The target was a DUF1425 domain-containing protein from Granulicella: MNRMRLLAGAGVVMVLAGVSGCRSPYVQADVKNASGATVNLVEVDYPSASFGVQSLAPGAEFHYRFKILGEGETQILWTDAAEKQHTVKGPSLHEGLQGPLMVTITGATATWETQLH

The starting design was a 71-residue minibinder: DESFDERLKNIPFHFKGERRKAREVMVKMKKVLKKLEDEEALEEFKDAVKEGDVEAMEKLLEKFEELAEEQ

Co-folded model of the target and the binder:
């Protein structure tokens, strides 16, 4: 039995478990400004923290990776050129989710797309 | 090198708590640093932001507001 697995790679099975451990436990966030104007203080709130950038030019995007600790709602905030603050709620997250999350500022609002699992 | 205004725009941040207070400081600090155009002040603020230290950011805001009034 173990010899057949050694012939078929029984030691490989143990090594495969180690090799498969390369998966990232992070959400890969992408924040895009499709509003046509510069937006300021672009901030994404998630259950354990917030991230963002002071300014985001028209058509620009920025990337951030984060680990979800705890659970709760998300939101995006930004200030437009008229110094008006906007807030758009996003999906609820729970601990352990990982994968892509995209939020796009489209004007006075924003859209969220996720493929978290 | 990048202009002062460009460096002021490109300040990434990450805050674990006190999100509303941090955001208020960021708004006020942008205006103050733009008025001061002081490289040391900008770097001090960027360091506090990088650490996510909202209390330090508030103290720097008070300090820089006084300097801006002296101009």
């Amino acid at each position: 039995m173990n010899r057949m697995r050694l012939l078929a790679g029984a030691g490989v099975v143990m090594v495969l478990a180690g090799v498969s451990g390369c998966r990232s436990p992070y959400v890969q966030a992408d924040v895009k400004n499709a509003s046509g104007a510069t937006v300021n203080l672009v901030e994404v709130d998630y259950p354990s923290a917030s991230f963002g950038v002071q300014s985001l030019a028209p058509g620009a995007e920025f990337h951030y990776r984060f680990k979800i600790l705890g659970e709760g709602e998300t939101q995006i905030l930004w200030t437009d050129a008229a110094e008006k603050q906007h807030t758009v709620k996003g999906p609820s997250l729970h601990e352990g989710l990982q994968g892509p999350l995209m939020v796009t500022i489209t004007g006075a609002t924003a859209t969220w797309e996720t493929q978290l699992h | 090198d990048e202009s002062f205004d460009e460096r002021l725009k490109n300040i990434p941040f990450h805050f674990k708590g006190e999100r509303r207070k941090a955001r208020e400081v960021m708004v006020k600090m942008k205006k103050v640093l733009k008025k001061l155009e002081d490289e040391e002040a900008l770097e001090e603020f960027k360091d506090a932001v990088k650490e996510g230290d909202v209390e330090a950011m508030e103290k720097l805001l008070e300090k820089f507001e006084e300097l801006a009034e002296e101009q």

Nothing was measured; all structures and effects on binding were computed.

The binder's short strand lay along a target strand, with Phe13 and Phe15 making backbone hydrogen bonds to target Gly52 and Ser50. From the binder's second helix, Arg19 reached the backbone of target Tyr46 and Ala49, while Arg23 formed a salt bridge with target Glu43. Binder Met26 and Val27 rested on target Leu41.

## Variant 1

K9M with R23M was predicted to weaken binding, and no reliable pose emerged. Binder Lys9 had lain against target Ser55, while Arg23 had bonded to target Leu41, Glu43, Thr79 and Gln85. Methionine could not reproduce that polar network, a plausible cost, though the substitutions were not separated.

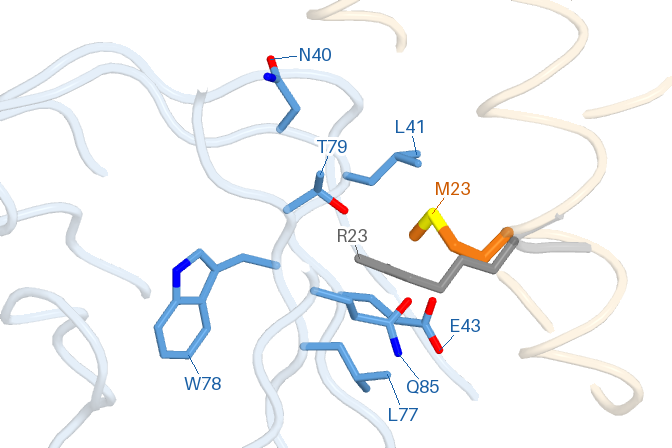
R23M overlaid on the parent pose, with the old side chain gray, the new one orange and target residues, including Leu41 and Glu43, blue. Each close-up shows one of several predicted models, with close polar atoms joined by dashes; the text counts only contacts that most of the models share.

## Variant 2

K31R left the ranking essentially unchanged and was not kept. On the binder's second helix, lysine's salt bridge to target Glu83 gave way to a glancing contact, suggesting that this ion pair contributed little.

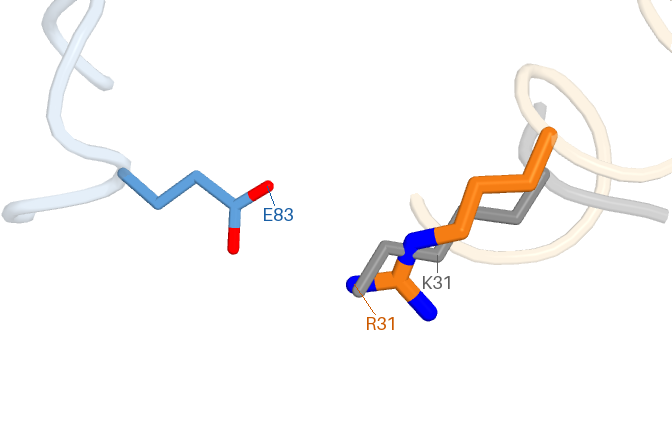
K31R beside target Glu83.

## Variant 3

K30S was also neutral in the calculation and was set aside. The short serine lost lysine's hydrogen bond to target Asn40 and only brushed target Gln54, so that bond appeared dispensable.

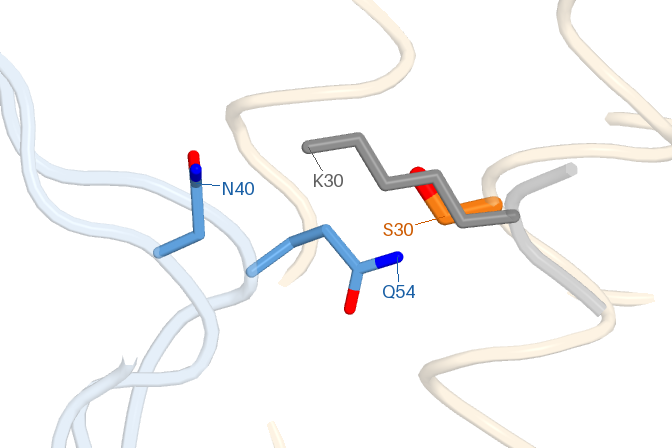
K30S with target Asn40 and Gln54.

## Variant 4

Combining R19E and R23N was predicted to destabilize the complex, and the binder could not be placed with confidence. Glutamate would bring negative charge toward target Asp45, and the short, neutral asparagine could not form a salt bridge with target Glu43.

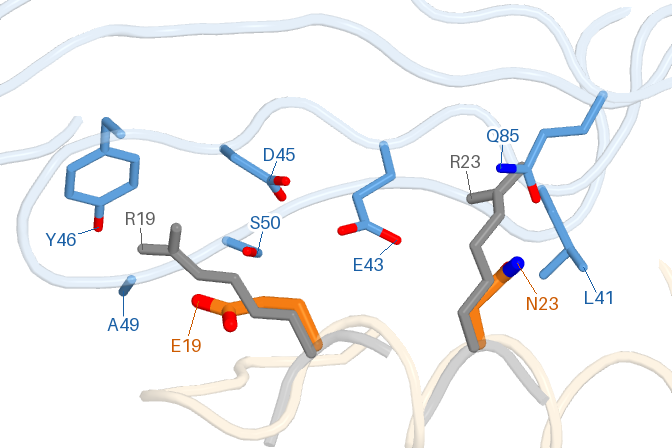
R19E and R23N overlaid on the parent pose, near target Glu43, Asp45 and Tyr46.

## Variant 5

With K30R and A48V, the modelled interface improved, and this became the parent sequence. Binder Arg30 lay across target Asn40 and Leu41, perhaps covering more surface than lysine, and binder Asn10 gained a backbone bond to target Ser55. Position 48, in the binder's third helix, had no persistent target contact before or after, but its contribution could not be excluded.

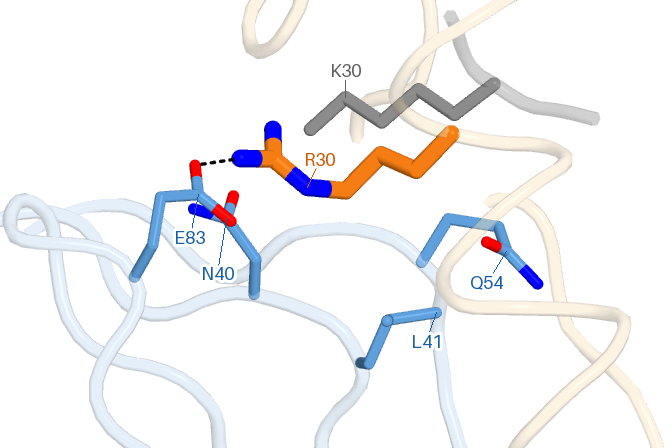
K30R with target Asn40, Leu41, Gln54 and Glu83.

## Variant 6

F15Q with R19M ranked worse and gave no dependable pose. Methionine could not donate Arg19's hydrogen bonds to the target backbone. Glutamine could in principle keep Phe15's backbone bond to target Ser50, but might have supported the binder's strand less well.

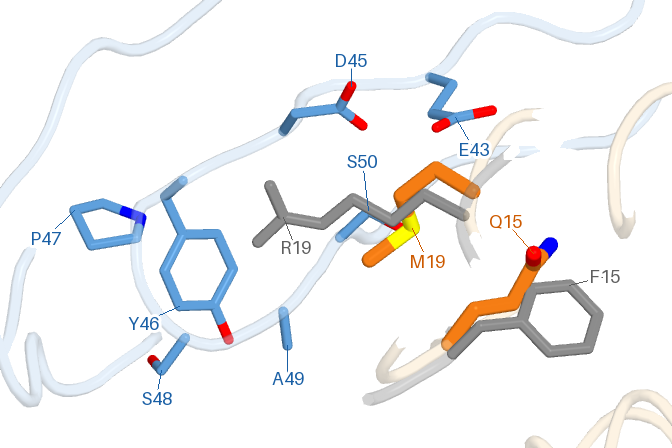
F15Q and R19M near target Asp45, Tyr46, Ala49 and Ser50.

## Variant 7

The calculation strongly disfavored F15M with R23K, leaving the pose uncertain. Lysine kept the charge but lacked the branched guanidinium group suited to bonding target Glu43, Thr79 and Gln85 together. Losing the aromatic ring from the binder's strand may also have mattered.

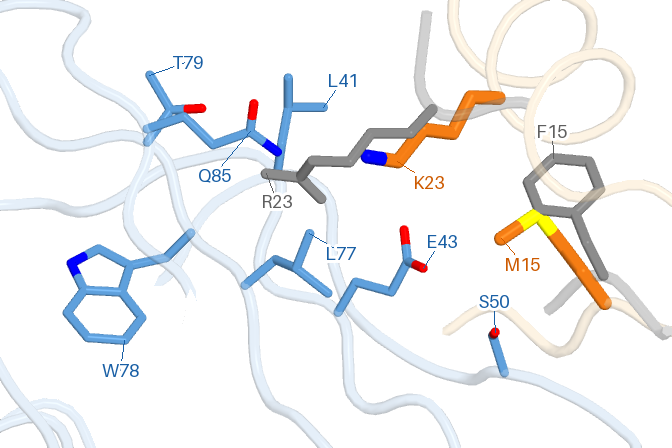
F15M and R23K near target Glu43, Ser50, Thr79 and Gln85.

## Variant 8

The variant carrying I11F and F13V was predicted to bind more weakly, with no trustworthy placement. Binder Phe13 had covered target Glu43 and Phe51 through Gln54, probably too broad a patch for valine. A bulky ring replacing binder Ile11 might also have disturbed the loop beside target Gln54.

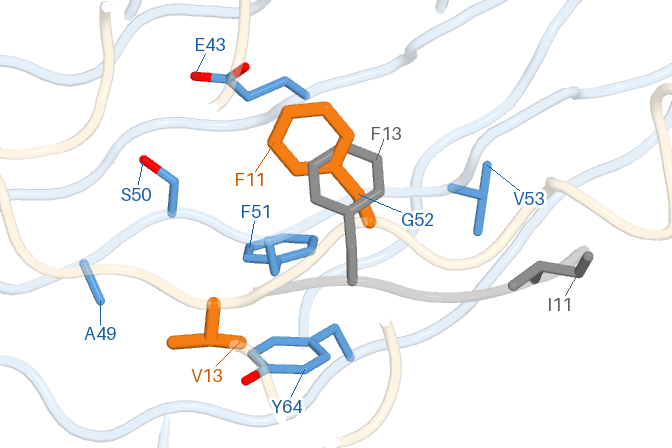
I11F and F13V overlaid on the parent pose, near target Phe51, Gly52 and Val53.

## Variant 9

N10L with R19L ranked far worse, and its binding geometry was unresolved. Leucine had no polar tip to replace Arg19's bonds to target Tyr46, Ala49 and Ser50. Binder Asn10 had bonded to target Ser55 through its backbone, so any cost there may have involved loop shape.

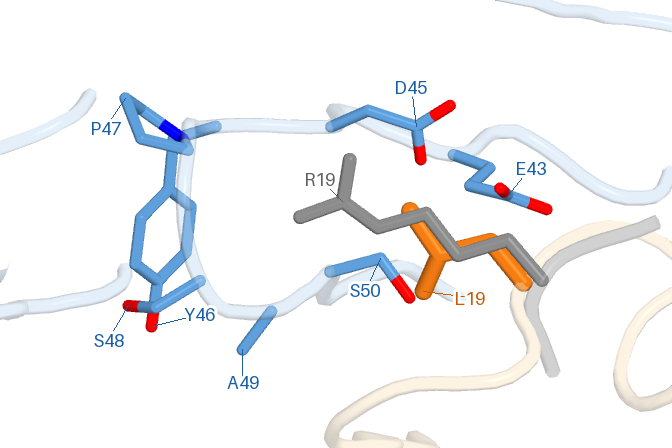
R19L facing target Asp45 through Ser50.

## Variant 10

After R30A alone, the modelled interface deteriorated. Alanine gave up the packing against target Asn40 and Leu41, and binder Asn10 and Ile11 lost their backbone bonds to target Ser55 and Gln54. Since serine had matched lysine here, the result suggested a particular benefit from arginine beyond positive charge.

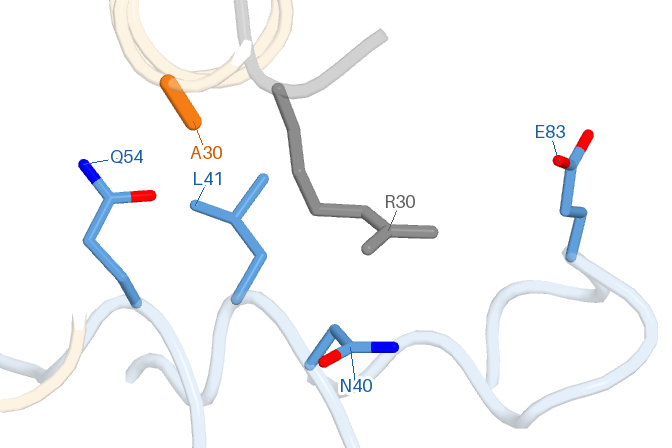
R30A with target Asn40, Leu41 and Gln54.

## Variant 11

V54L was favored by the calculation and was carried forward. Neither side chain at this position in the binder's fourth helix made lasting contact with the target, and binder Arg23 lost its packing against target Gln85. The contacts did not explain the gain.

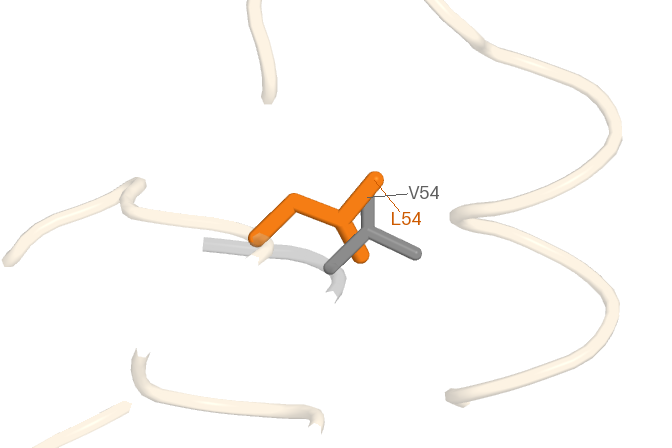
V54L, with no target residue near enough to be drawn.

## Variant 12

F45A was predicted to stabilize the complex greatly and entered the parent sequence. Removing this ring from the binder's third helix ended its contact with target Gln54. Elsewhere, binder Asp5, His14 and Arg19 gained contacts with target Thr38, Tyr64 and Ser50, respectively, while binder Pro12 and His14 lost packing against target Phe62 and Phe51. The binder may have settled differently.

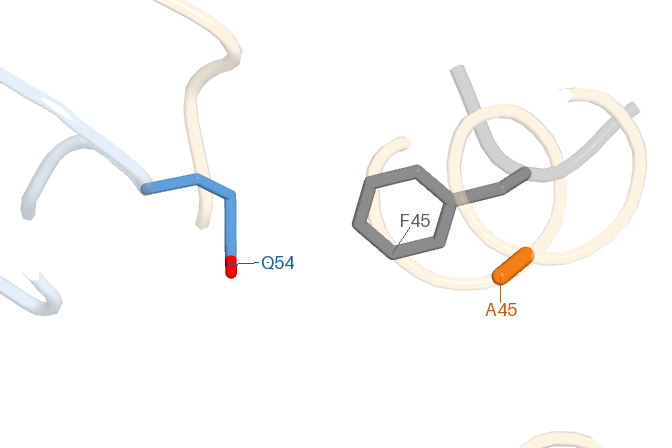
F45A beside target Gln54.

## Variant 13

Much weaker binding was predicted for K16E with R19A, and no convincing pose was found. Binder Lys16 had only grazed target Ser48 and Ala49, whereas Arg19 had packed against target Asp45 and bonded to the nearby backbone. Truncating the arginine seemed the likelier cause, although it was not tried alone.

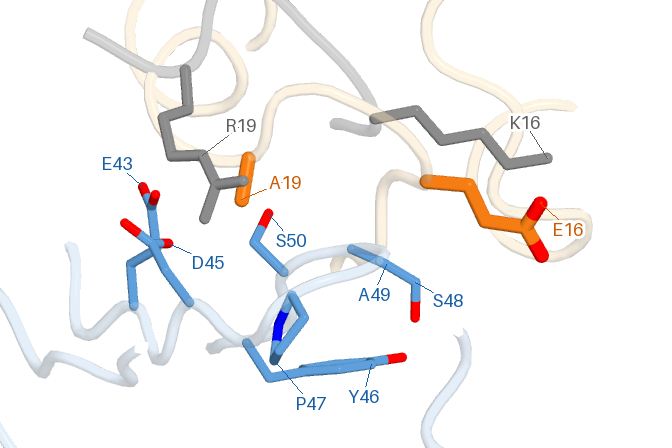
K16E and R19A near target Asp45 through Ser50.

## Variant 14

With F13Y and F15L, the modelled interface deteriorated sharply. Both binder strand residues lost their backbone bonds, to target Gly52 and Ser50, and kept only faint contacts. The added hydroxyl, the missing ring or both may have disrupted strand pairing.

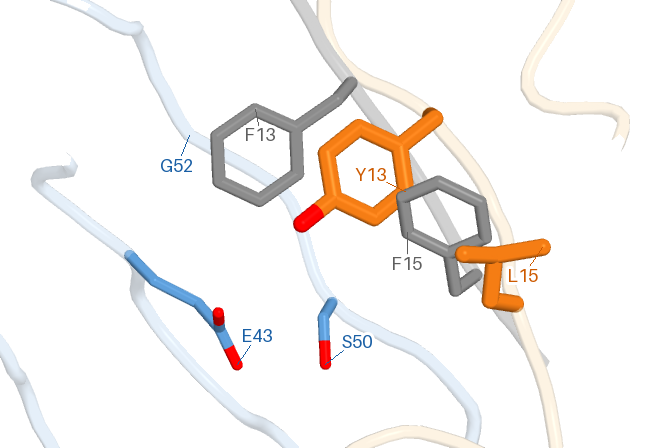
F13Y and F15L near target Glu43, Ser50 and Gly52, with the parent overlaid on the new pose.

## Variant 15

L8E with N10G was disfavored. Binder position 8 moved from the fringe of target Gln54 and Ser55 toward Glu61 and His63, and Gly10 lacked the backbone bond to target Ser55. The binder's N-terminus found new partners, suggesting that added charge or glycine's flexibility had repositioned the first helix.

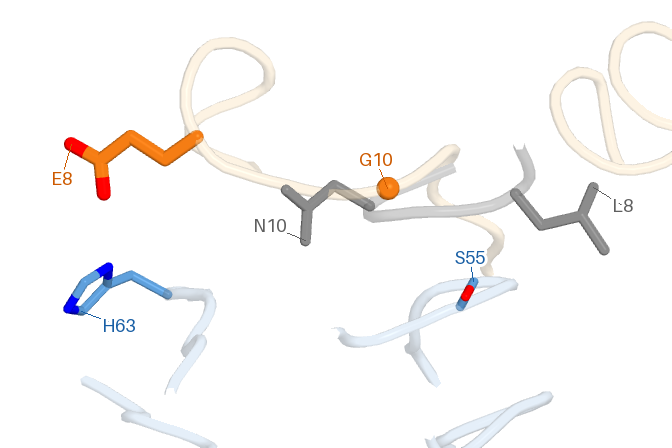
L8E and N10G near target Ser55 and His63, with the parent overlaid on the new pose.

## Variant 16

The variant with K16D and A45F was predicted to bind more tightly and became the parent sequence. Binder Phe45 regained its packing against target Gln54, while Asp16, like lysine, only skimmed target Ser48 and Ala49. This sequence differed from the lower-ranked variant 11 solely by K16D, implying a benefit from aspartate that its contacts did not explain.

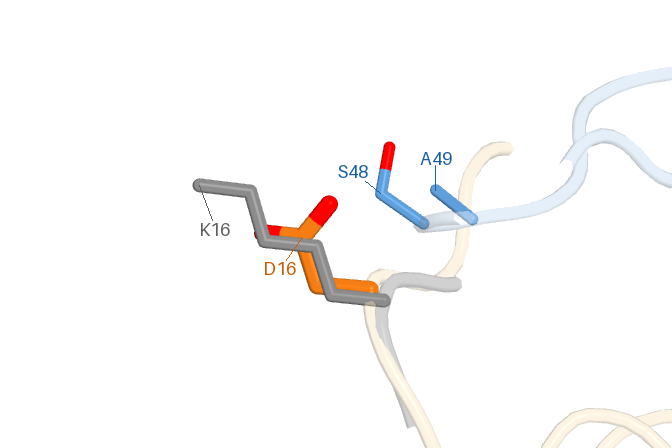
K16D beside target Ser48 and Ala49.

## Variant 17

N10Y with R23K was predicted to destabilize the complex markedly. Binder Lys23 kept the salt bridge to target Glu43 but lost arginine's contacts with target Leu41, Leu77 and Gln85, suggesting that charge alone was insufficient. Binder Tyr10 also lacked the backbone bond to target Ser55, so either substitution could have contributed.

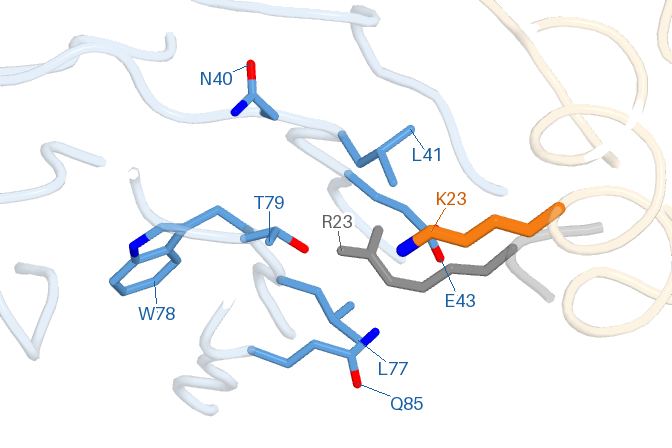
R23K with target Leu41, Glu43, Leu77 and Gln85.

## Variant 18

R19I with R23M ranked far worse and yielded no reliable pose. Both hydrophobic side chains lacked the charge and hydrogen-bond donors that had apparently suited the surface around target Glu43 and Asp45.

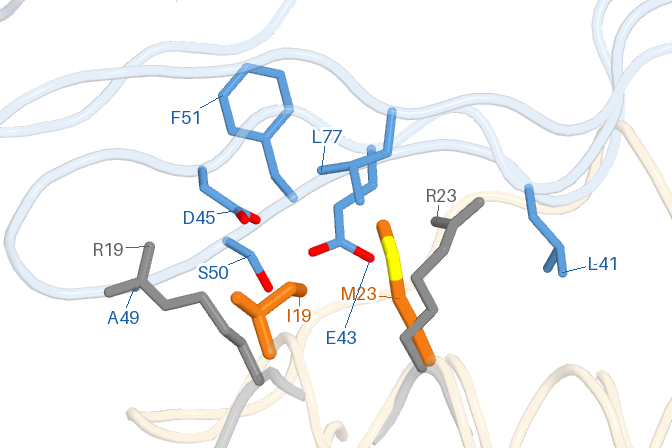
R19I and R23M overlaid on the parent pose, near target Leu41, Glu43 and Asp45.

## The best design

Variant 16 was the best overall, carrying K16D, K30R, A48V and V54L. It ranked far better than the start, with a confidently predicted interface.

Its sequence was: DESFDERLKNIPFHFDGERRKAREVMVKMRKVLKKLEDEEALEEFKDVVKEGDLEAMEKLLEKFEELAEEQ

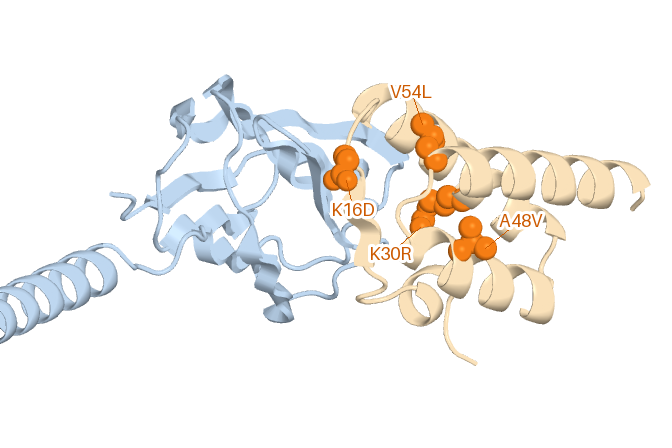
The final complex, with the target pale blue, the binder pale orange and side chains that differ from the start as orange spheres.

## What this target wanted

The predictions favored a binder strand paired with target Ser50 and Gly52, bearing phenylalanines at positions 13 and 15, and a loop whose Asn10 and Ile11 extended the backbone bonding to target Ser55 and Gln54. They also favored arginines at binder positions 19 and 23, offering positive charge and several hydrogen-bond donors around target Glu43 and Asp45. Hydrophobic binder Met26 and Val27, never varied, covered target Leu41, and arginine was preferred at binder position 30, beside target Asn40. Binder Asp16 and Leu54 appeared helpful despite little or no direct contact.

The calculation disfavored every variant that replaced binder Arg19 or Arg23, even lysine at 23, or altered Asn10, Ile11 or the strand phenylalanines. Those substitutions always came in pairs, so the case for preserving this group was stronger than the case for any single member.